Reading a minibinder's interface with PilT

The starting design is a 65-residue minibinder that lays two helices against the twitching motility protein PilT from Bacillota. The binding calls made here, like the structures behind them, come from prediction and have not been measured.

Target sequence, possibly one domain of the protein: MIKLIIGNEGTGKTKRLLDAANNAVADAKGHIVYLDKSGRHMFEINNKVRLIDVSEFGFHTSDEFFGFVNGIISQDRDIEQFYFDSFKKLANIEVSDLDVILKKFDEISSKYNISFFIAMSAEEKDIPDCYKDQIIR

Starting binder: NMSLEEVLEHIAKLAELLASWARKYEEGKMSKEEAVNNAKGDFKALAVILIQKWIKEEKEKEKNQ

Predicted complex (target, then binder):
């Protein structure tokens, strides 16, 4: 499944995402991965969460980003939850691209039994209708 | 410490993933450009995993000195 955390910049999306990842540790049967674009969250996240720091580089296309995520999954088949902060910046996309990229992530979510938690700057109207029920408050 | 065998296992998993993109391209399910870009991401993922493991090992050595 996919879960979305949206809102304007400065509305606490990062804190909510970090809290969700940290709270998941107690009940997790597999691995929890957090993709850190900021380079600042190593000290805010539970050491049982696998933090992958990508602050030193970017992805030129969303296909490169999707390949990156598949690459991480291929190296760790015990992943059950995957967390993305600043998703539009990570995937190098605009909100008009969400329909395509969310469907691609939904497919691998089903294939590998992974829950994706996605934080990004967006309004509810920007989210494809089929994913609006996945927005977390 | 990461052994040579562990590094080769990481490379083998990468090779399987790369082969899967090539197969999708051959089956007409993916463009060549899409497959190449997916592969670039795959290589970047392996590099990040190996570098971060190396950094973690160096920090552990410093704590044990």
């Amino acid at each position: 499944m996919i879960k979305l955390i949206i809102g304007n910049e400065g509305t606490g999306k990062t804190k909510r995402l970090l809290d969700a990842a940290n709270n998941a540790v107690a009940d997790a049967k597999g691995h929890i991965v957090y993709l850190d674009k900021s380079g600042r969250h190593m000290f805010e996240i539970n050491n049982k969460v696998r933090l992958i720091d990508v602050s030193e580089f970017g992805f030129h296309t969303s296909d490169e980003f999707f390949g990156f995520v598949n690459g991480i999954i291929s190296q760790d088949r015990d992943i059950e939850q995957f967390y993305f902060d600043s998703f539009k910046k990570l995937a190098n996309i605009e909100v008009s691209d969400l329909d395509v990229i969310l469907k691609k992530f939904d497919e691998i979510s089903s294939k590998y039994n992974i829950s994706f938690f996605i934080a990004m700057s967006a309004e509810e109207k920007d989210i494809p209708d089929c994913y609006k029920d996945q927005i977390i408050r | 410490n990461m052994s040579l065998e562990e590094v080769l296992e990481h490379i083998a998993k990468l090779a399987e993933l790369l082969a899967s993109w090539a197969r999708k391209y051959e089956e007409g399910k993916m463009s060549k450009e899409e497959a190449v870009n997916n592969a670039k991401g795959d290589f970047k993922a392996l590099a990040v995993i190996l570098i971060q493991k190396w950094i973690k090992e160096e920090k552990e050595k410093e704590k044990n000195q």

On the binder's first helix, H10, K13, L17 and W21 run along the target's Q75, S74, N70 and F66. On its second helix, A45, V48 and I49 cover a hydrophobic patch formed by the target's F57, F68 and I72. Binder K44 lies against that patch, hydrogen-bonds to the target's G58 backbone and forms a salt bridge with its E64. Farther out, binder E34 pairs with target K104, and binder Q52 hydrogen-bonds to the backbone of target D53.

Each variant is built on and compared with the incumbent, the best design so far. All replacements are in the binder.

How does H10Y/K44I/V48Y compare with the start? Result: It scores far below it, and the prediction finds no reliable placement. Isoleucine cannot make K44's salt bridge to target E64, and H10's hydrogen bonding to target Q75 may be disturbed. With no pose to inspect, the replacements' shares of the loss are unknown.

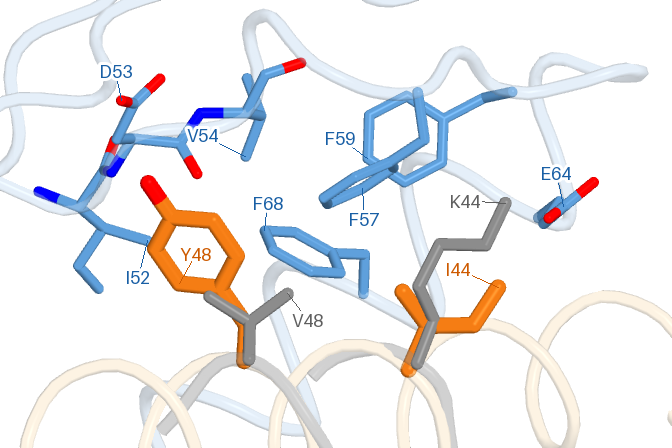
K44I and V48Y overlaid on the starting pose near target F57, E64 and F68, with old side chains gray, new ones orange and target residues blue. These views use one predicted model apiece and draw its polar contacts as dashes; the text goes by what most predictions agree on, which may be fewer bonds.

What comes of N37H/N38K/K40H? Result: Predicted binding weakens sharply. Binder N37 originally rests against target D63, while N38 and K40 only graze the surface. Adding a lysine near an acidic residue might seem helpful, but the variant has no dependable pose, and the old contacts do not explain why.

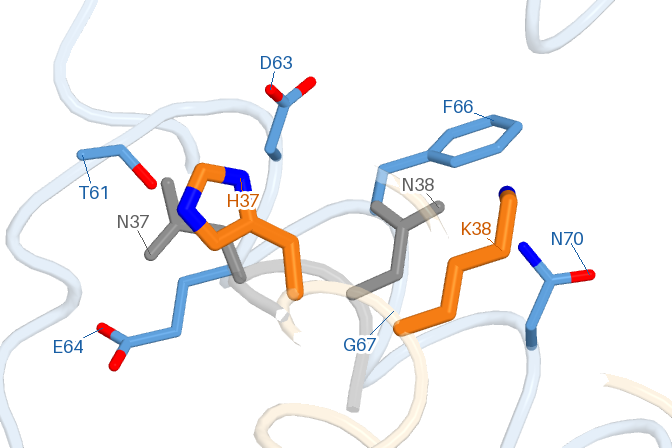
N37H and N38K near target D63, E64 and F66.

How does E34M/N37S/K44Q fare? Result: This variant falls far below the incumbent, with its position on the target unresolved. It removes the binder's charge from two salt bridges, those to target K104 and E64, and shortens the side chain beside target D63. Losing both charge pairs is a plausible cause.

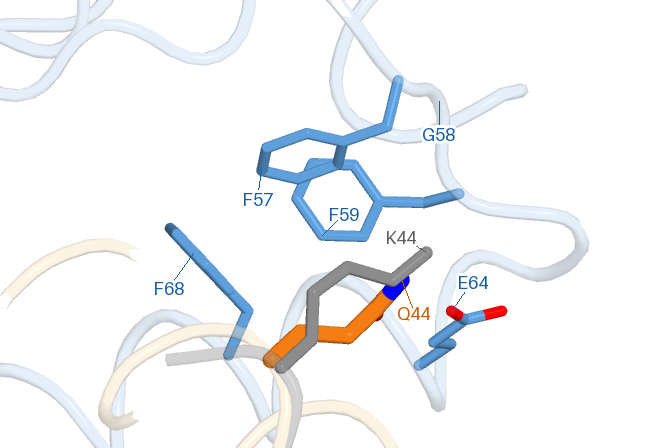
K44Q overlaid on the starting pose, with target F57, G58, E64 and F68.

What does N38Q/D42A/Q52E do? Result: It is predicted to strengthen binding greatly, and becomes the incumbent. Where N38 hardly reached the target, the longer Q38 lies against its D63, F66 and G67 and hydrogen-bonds to its K104. A42 makes a backbone-to-backbone hydrogen bond with target G67, suggesting that a small, uncharged side chain lets the helices approach more closely. E52 trades glutamine's contacts with target I52 and D53 for a salt bridge to target R50. Any of the three could contribute, and all are carried forward.

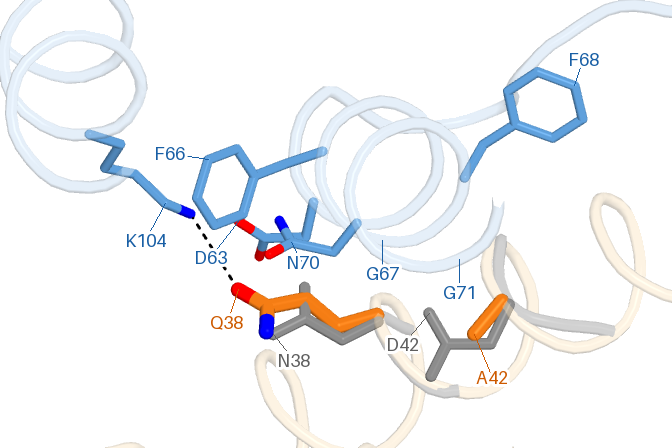
N38Q and D42A with target D63, F66, G67 and K104.

Where does L14F/A45Q/I49L land? Result: Far below the new incumbent, with no trustworthy pose. Binder A45 had nestled among the target's F68, G71 and I72, a tight, nonpolar spot that probably suits glutamine poorly. The variant also reshapes I49, which touched target I72 and Q75, and enlarges L14, which skimmed Q75.

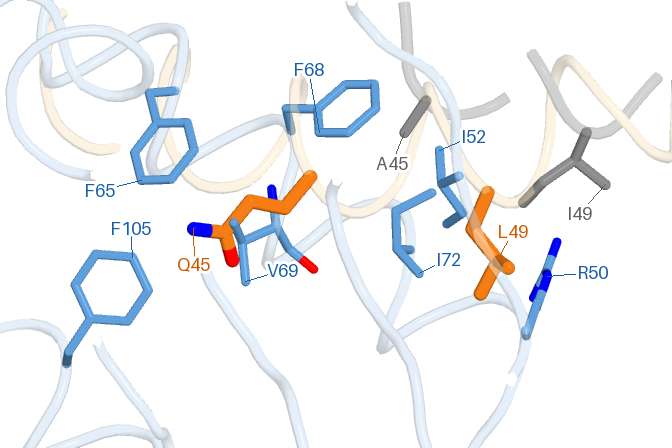
A45Q and I49L overlaid on the incumbent's pose near target F68 and I72.

What is the effect of L17A/W21F/A42E? Result: A large drop in predicted binding. The smaller A17 and F21 both lose hold of target N70, and F21 also leaves target G67. E42 still touches G67 but lacks alanine's backbone hydrogen bond. The first helix seems to need its reach, and position 42 may have little room for an acidic side chain.

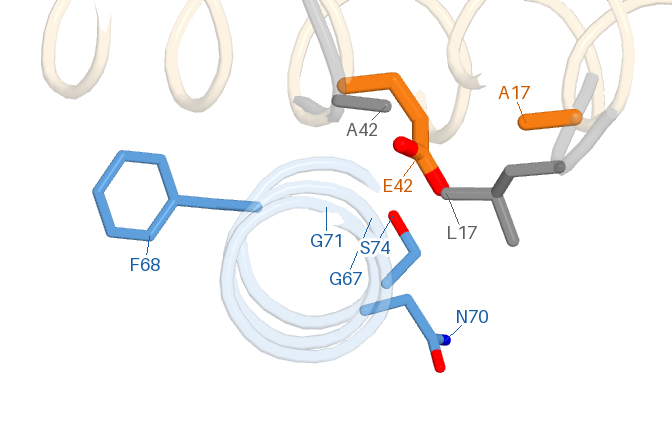
A42E and L17A with target G67, N70 and S74.

How does E6D/Q38E/K40I compare? Result: It scores below the incumbent. Binder position 6 stays off the interface, and I40 makes fuller contact with target E64. E38 converts glutamine's hydrogen bond with target K104 into a salt bridge, but also brings another negative charge beside target D63. That repulsion may outweigh the new pairing.

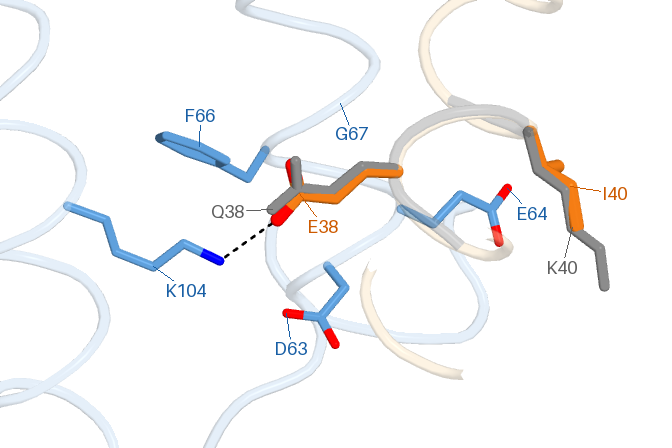
Q38E and K40I with target D63, E64 and K104.

What happens with E34D/N37H/L46F? Result: Binding is predicted to weaken greatly. D34, one carbon shorter than glutamate, loses the salt bridge to target K104 while staying near the negative D63, so it apparently keeps the cost of its charge without the benefit. H37 adds contact with target T61, and F46 only brushes target Q75, as leucine did.

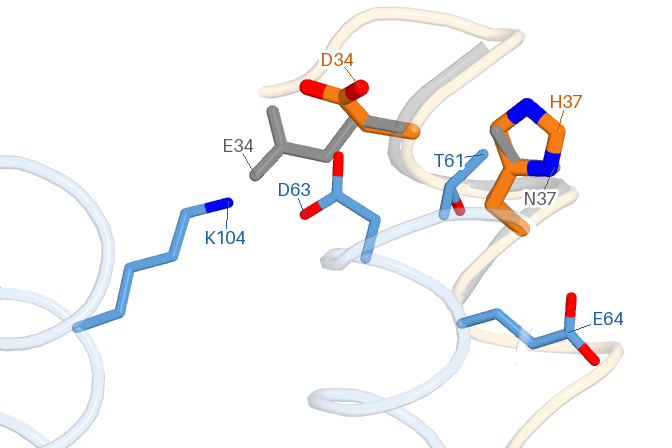
N37H and E34D with target T61, D63 and K104.

How does L14Q/N37M/Q38N do? Result: The score sits far below the incumbent's. Q14 gains hydrogen bonds to target S74 and Q75, and M37 spreads from target D63 onto T61 and E64. Returning position 38 to asparagine, however, gives up the hydrogen bond to target K104 and most contact with D63, F66 and G67. Reach at this position may matter more than the additions elsewhere.

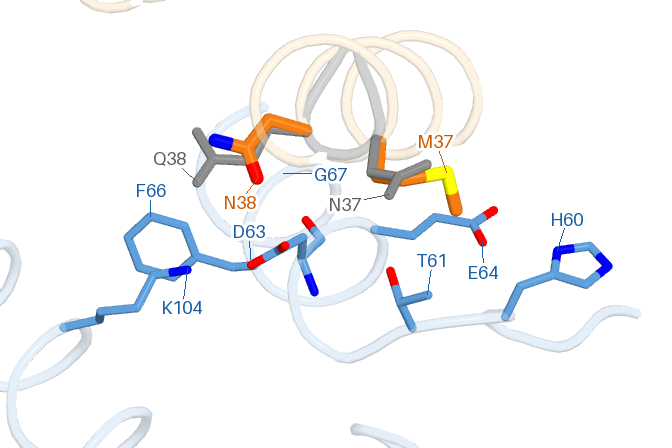
Q38N and N37M with target T61, D63, F66 and K104.

What follows from A47I/V48F/I49T? Result: Predicted binding is about unchanged, and the incumbent stays. Binder position 47 makes no lasting contact either way. F48 keeps target F57 and exchanges F68 for I52, while T49 gives up isoleucine's contacts with target I72 and Q75 to hydrogen-bond with R50. Gains and losses may roughly cancel.

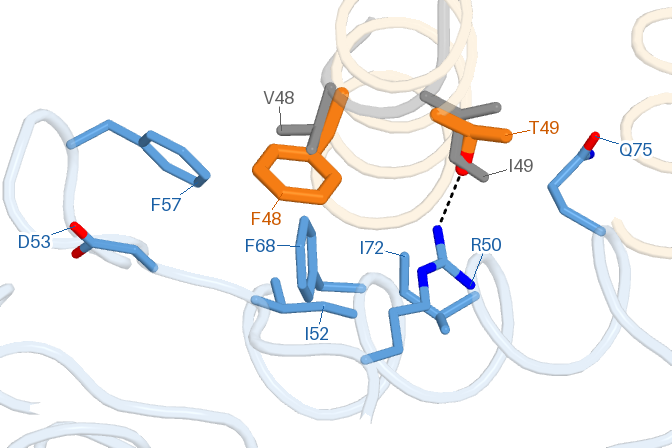
V48F and I49T with target R50, I52, F57 and I72.

How does W21F/A45F/E52A come out? Result: Below the incumbent. F21 retains only a faint touch on target N70, and A52 loses the salt bridge to target R50. F45 keeps alanine's neighbors and reaches target Q75 too, but binder I49 comes away from target I72. The ring may therefore fit at the expense of nearby packing.

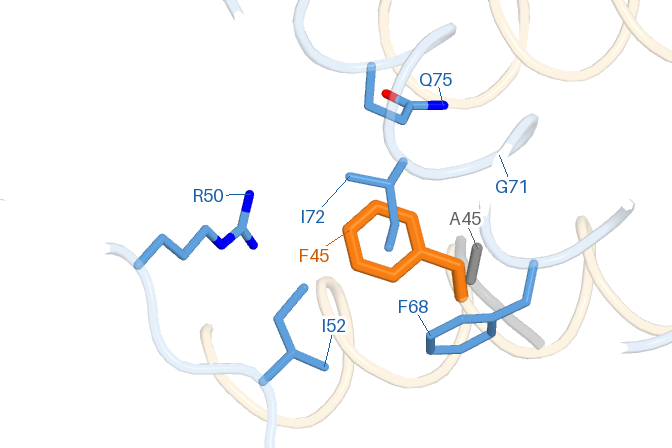
A45F among target F68, G71, I72 and Q75.

What does E34R/I49A/E52L bring? Result: A steep fall in predicted binding. Arginine at 34 might complement target D63, but it makes no salt bridge there and faces the positive K104 that glutamate attracted. A49 is too short to keep target I72, and L52 cannot pair with target R50. Both outer salt bridges are gone, which probably accounts for some of the loss.

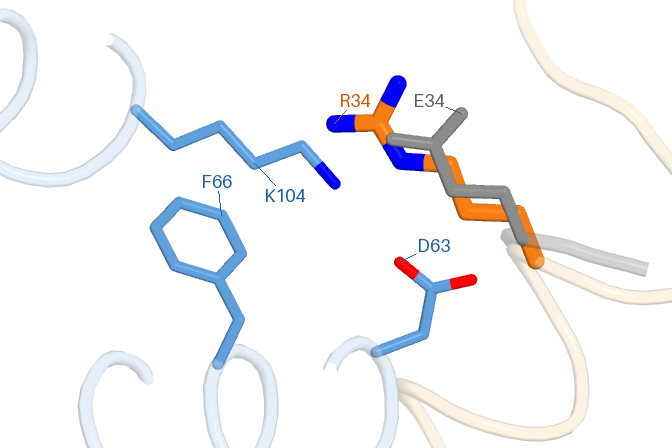
E34R with target D63, F66 and K104.

How does L17N/E34I/E52K rank? Result: It scores below the incumbent. N17 exchanges leucine's contact with target N70 for a hydrogen bond to S74. I34 still touches target D63, and K52 hydrogen-bonds to the backbone of target L51, but the salt bridges to K104 and R50 disappear. The new hydrogen bonds seem an incomplete substitute.

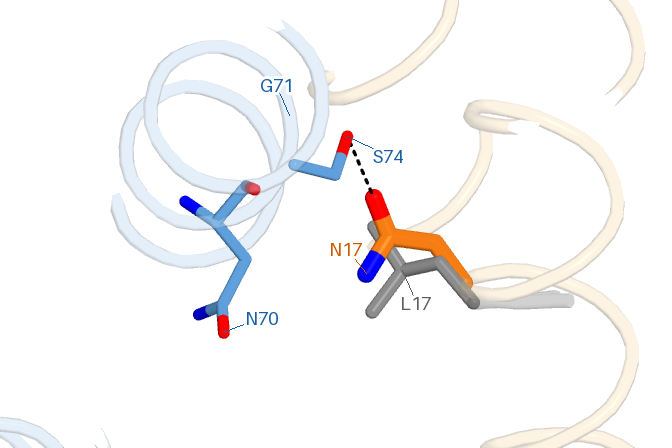
L17N with target N70, G71 and S74.

What is predicted for K40T/K44R/L46K? Result: Much weaker binding, with no settled placement. Binder K40 and L46 had only glancing contacts, whereas K44 engaged the target's F57, G58, E64 and F68. Arginine preserves the charge, but its broad, flat end may not fit as lysine's does. Alternatively, K46 may be unwelcome where a leucine sat.

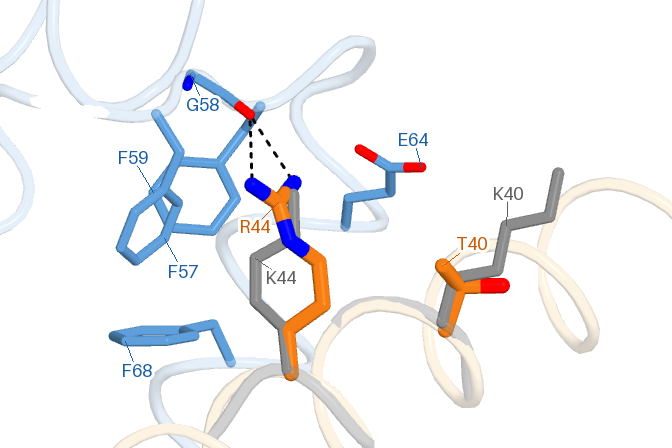
K44R and K40T near target F57, G58, E64 and F68.

How does E34S/Q38E/L46F perform? Result: It comes in far below the incumbent. S34 hydrogen-bonds to target D63 and lets go of K104, while E38 forms a salt bridge with K104 and again sits near D63's negative charge. F46 remains marginal at target Q75. Moving the acid from 34 to 38 does not appear to be an even trade, though the phenylalanine could also carry a cost.

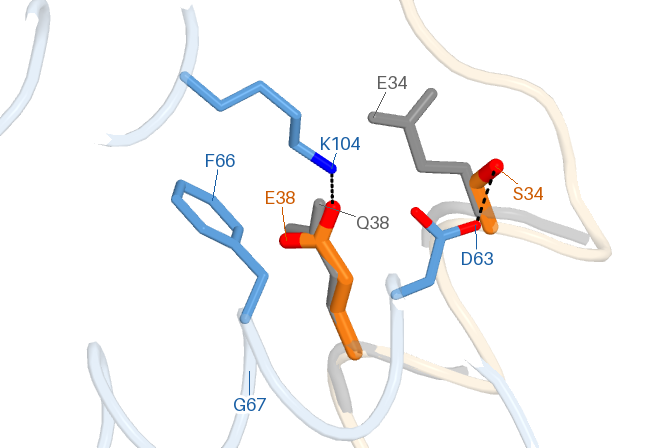
Q38E and E34S with target D63, F66 and K104.

What about E34D/L46A/E52D? Result: The variant is predicted to weaken binding severely. D52 preserves the salt bridge to target R50, and A46 stays on the fringe of target Q75. D34 once more misses target K104 while remaining beside D63. This is the clearest lost contact, and it suggests that length matters as well as charge.

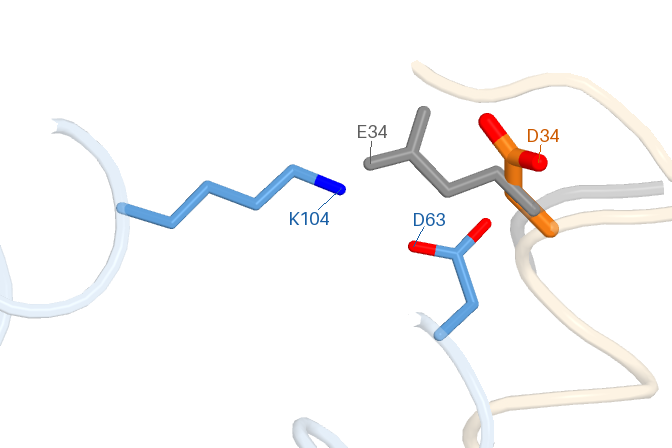
E34D with target D63 and K104.

How does Q38F/V48Y/I49T measure up? Result: It scores above the incumbent and takes its place, with all three replacements retained. F38 lies against target D63 and F66, giving up G67 and the hydrogen bond to K104 but offering an uncharged, aromatic surface. Y48 shifts from target F68 to I52, keeps F57 and adds a hydrogen bond to the D53 backbone. T49 again trades target I72 and Q75 for a hydrogen bond to R50.

The earlier variant with F48 and T49 only tied, so the ring at 38 or the hydroxyl at 48 may supply the gain, though neither is isolated. V48Y also appeared in the first variant, a reminder that a poor combination says little about each member.

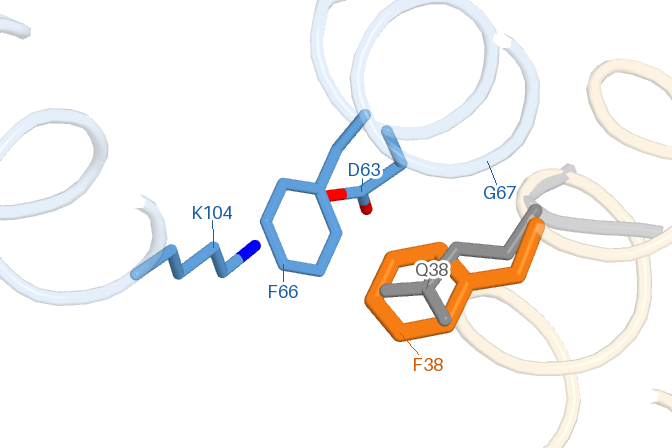
Q38F with target D63, F66, G67 and K104.

What does K13R/E34S/A45L do? Result: Its score is far below the incumbent's, and no convincing pose emerges. It alters K13, which touched target S74, removes the salt bridge to target K104 and puts a branched side chain into alanine's close fit against target G71. Crowding and the lost charge pair are both plausible causes.

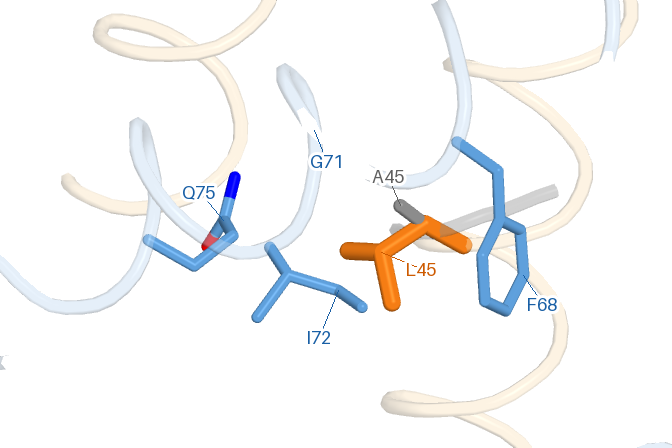
A45L overlaid on the incumbent's pose near target F68, G71 and I72.

The best design overall carries N38F/D42A/V48Y/I49T/Q52E relative to the start. It scores far above the starting design, and its interface is predicted with confidence.

Final binder: NMSLEEVLEHIAKLAELLASWARKYEEGKMSKEEAVNFAKGAFKALAYTLIEKWIKEEKEKEKNQ

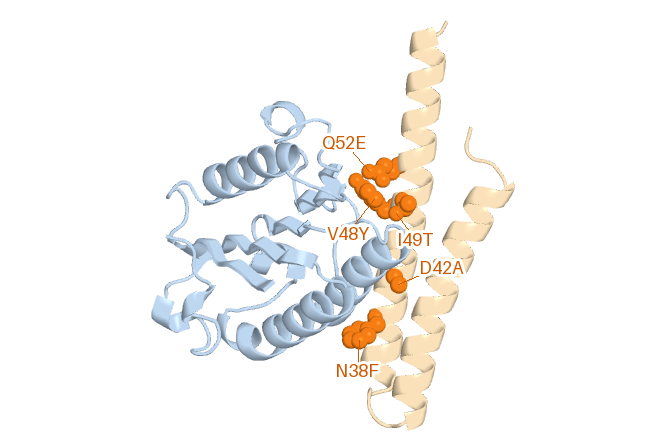
The whole final complex, with the target pale blue, the binder pale orange and side chains that differ from the start as orange spheres.

For this target, the predictions favor a close-fitting second helix with charge pairs along it, although every variant changes several positions and the evidence for any one is indirect. At the center, they favor alanine at binder positions 42 and 45, against the target's G67 and G71, and lysine at 44, which both touches the target's aromatic patch and pairs with its E64. Glutamates at binder 34 and 52 meet target K104 and R50.

Around these, the preferred designs have a sizable neutral side chain at binder 38, glutamine or phenylalanine, over target F66. Tyrosine at 48 and threonine at 49 add hydrogen bonds to the target strands at D53 and R50. On the first helix, H10, L17 and W21 maintain contact with target Q75, S74 and N70.

The predictions argue against enlarging binder positions 42 or 45, replacing K44, shrinking W21, putting an acid at 38, or shortening, neutralizing or reversing the glutamates at 34 and 52.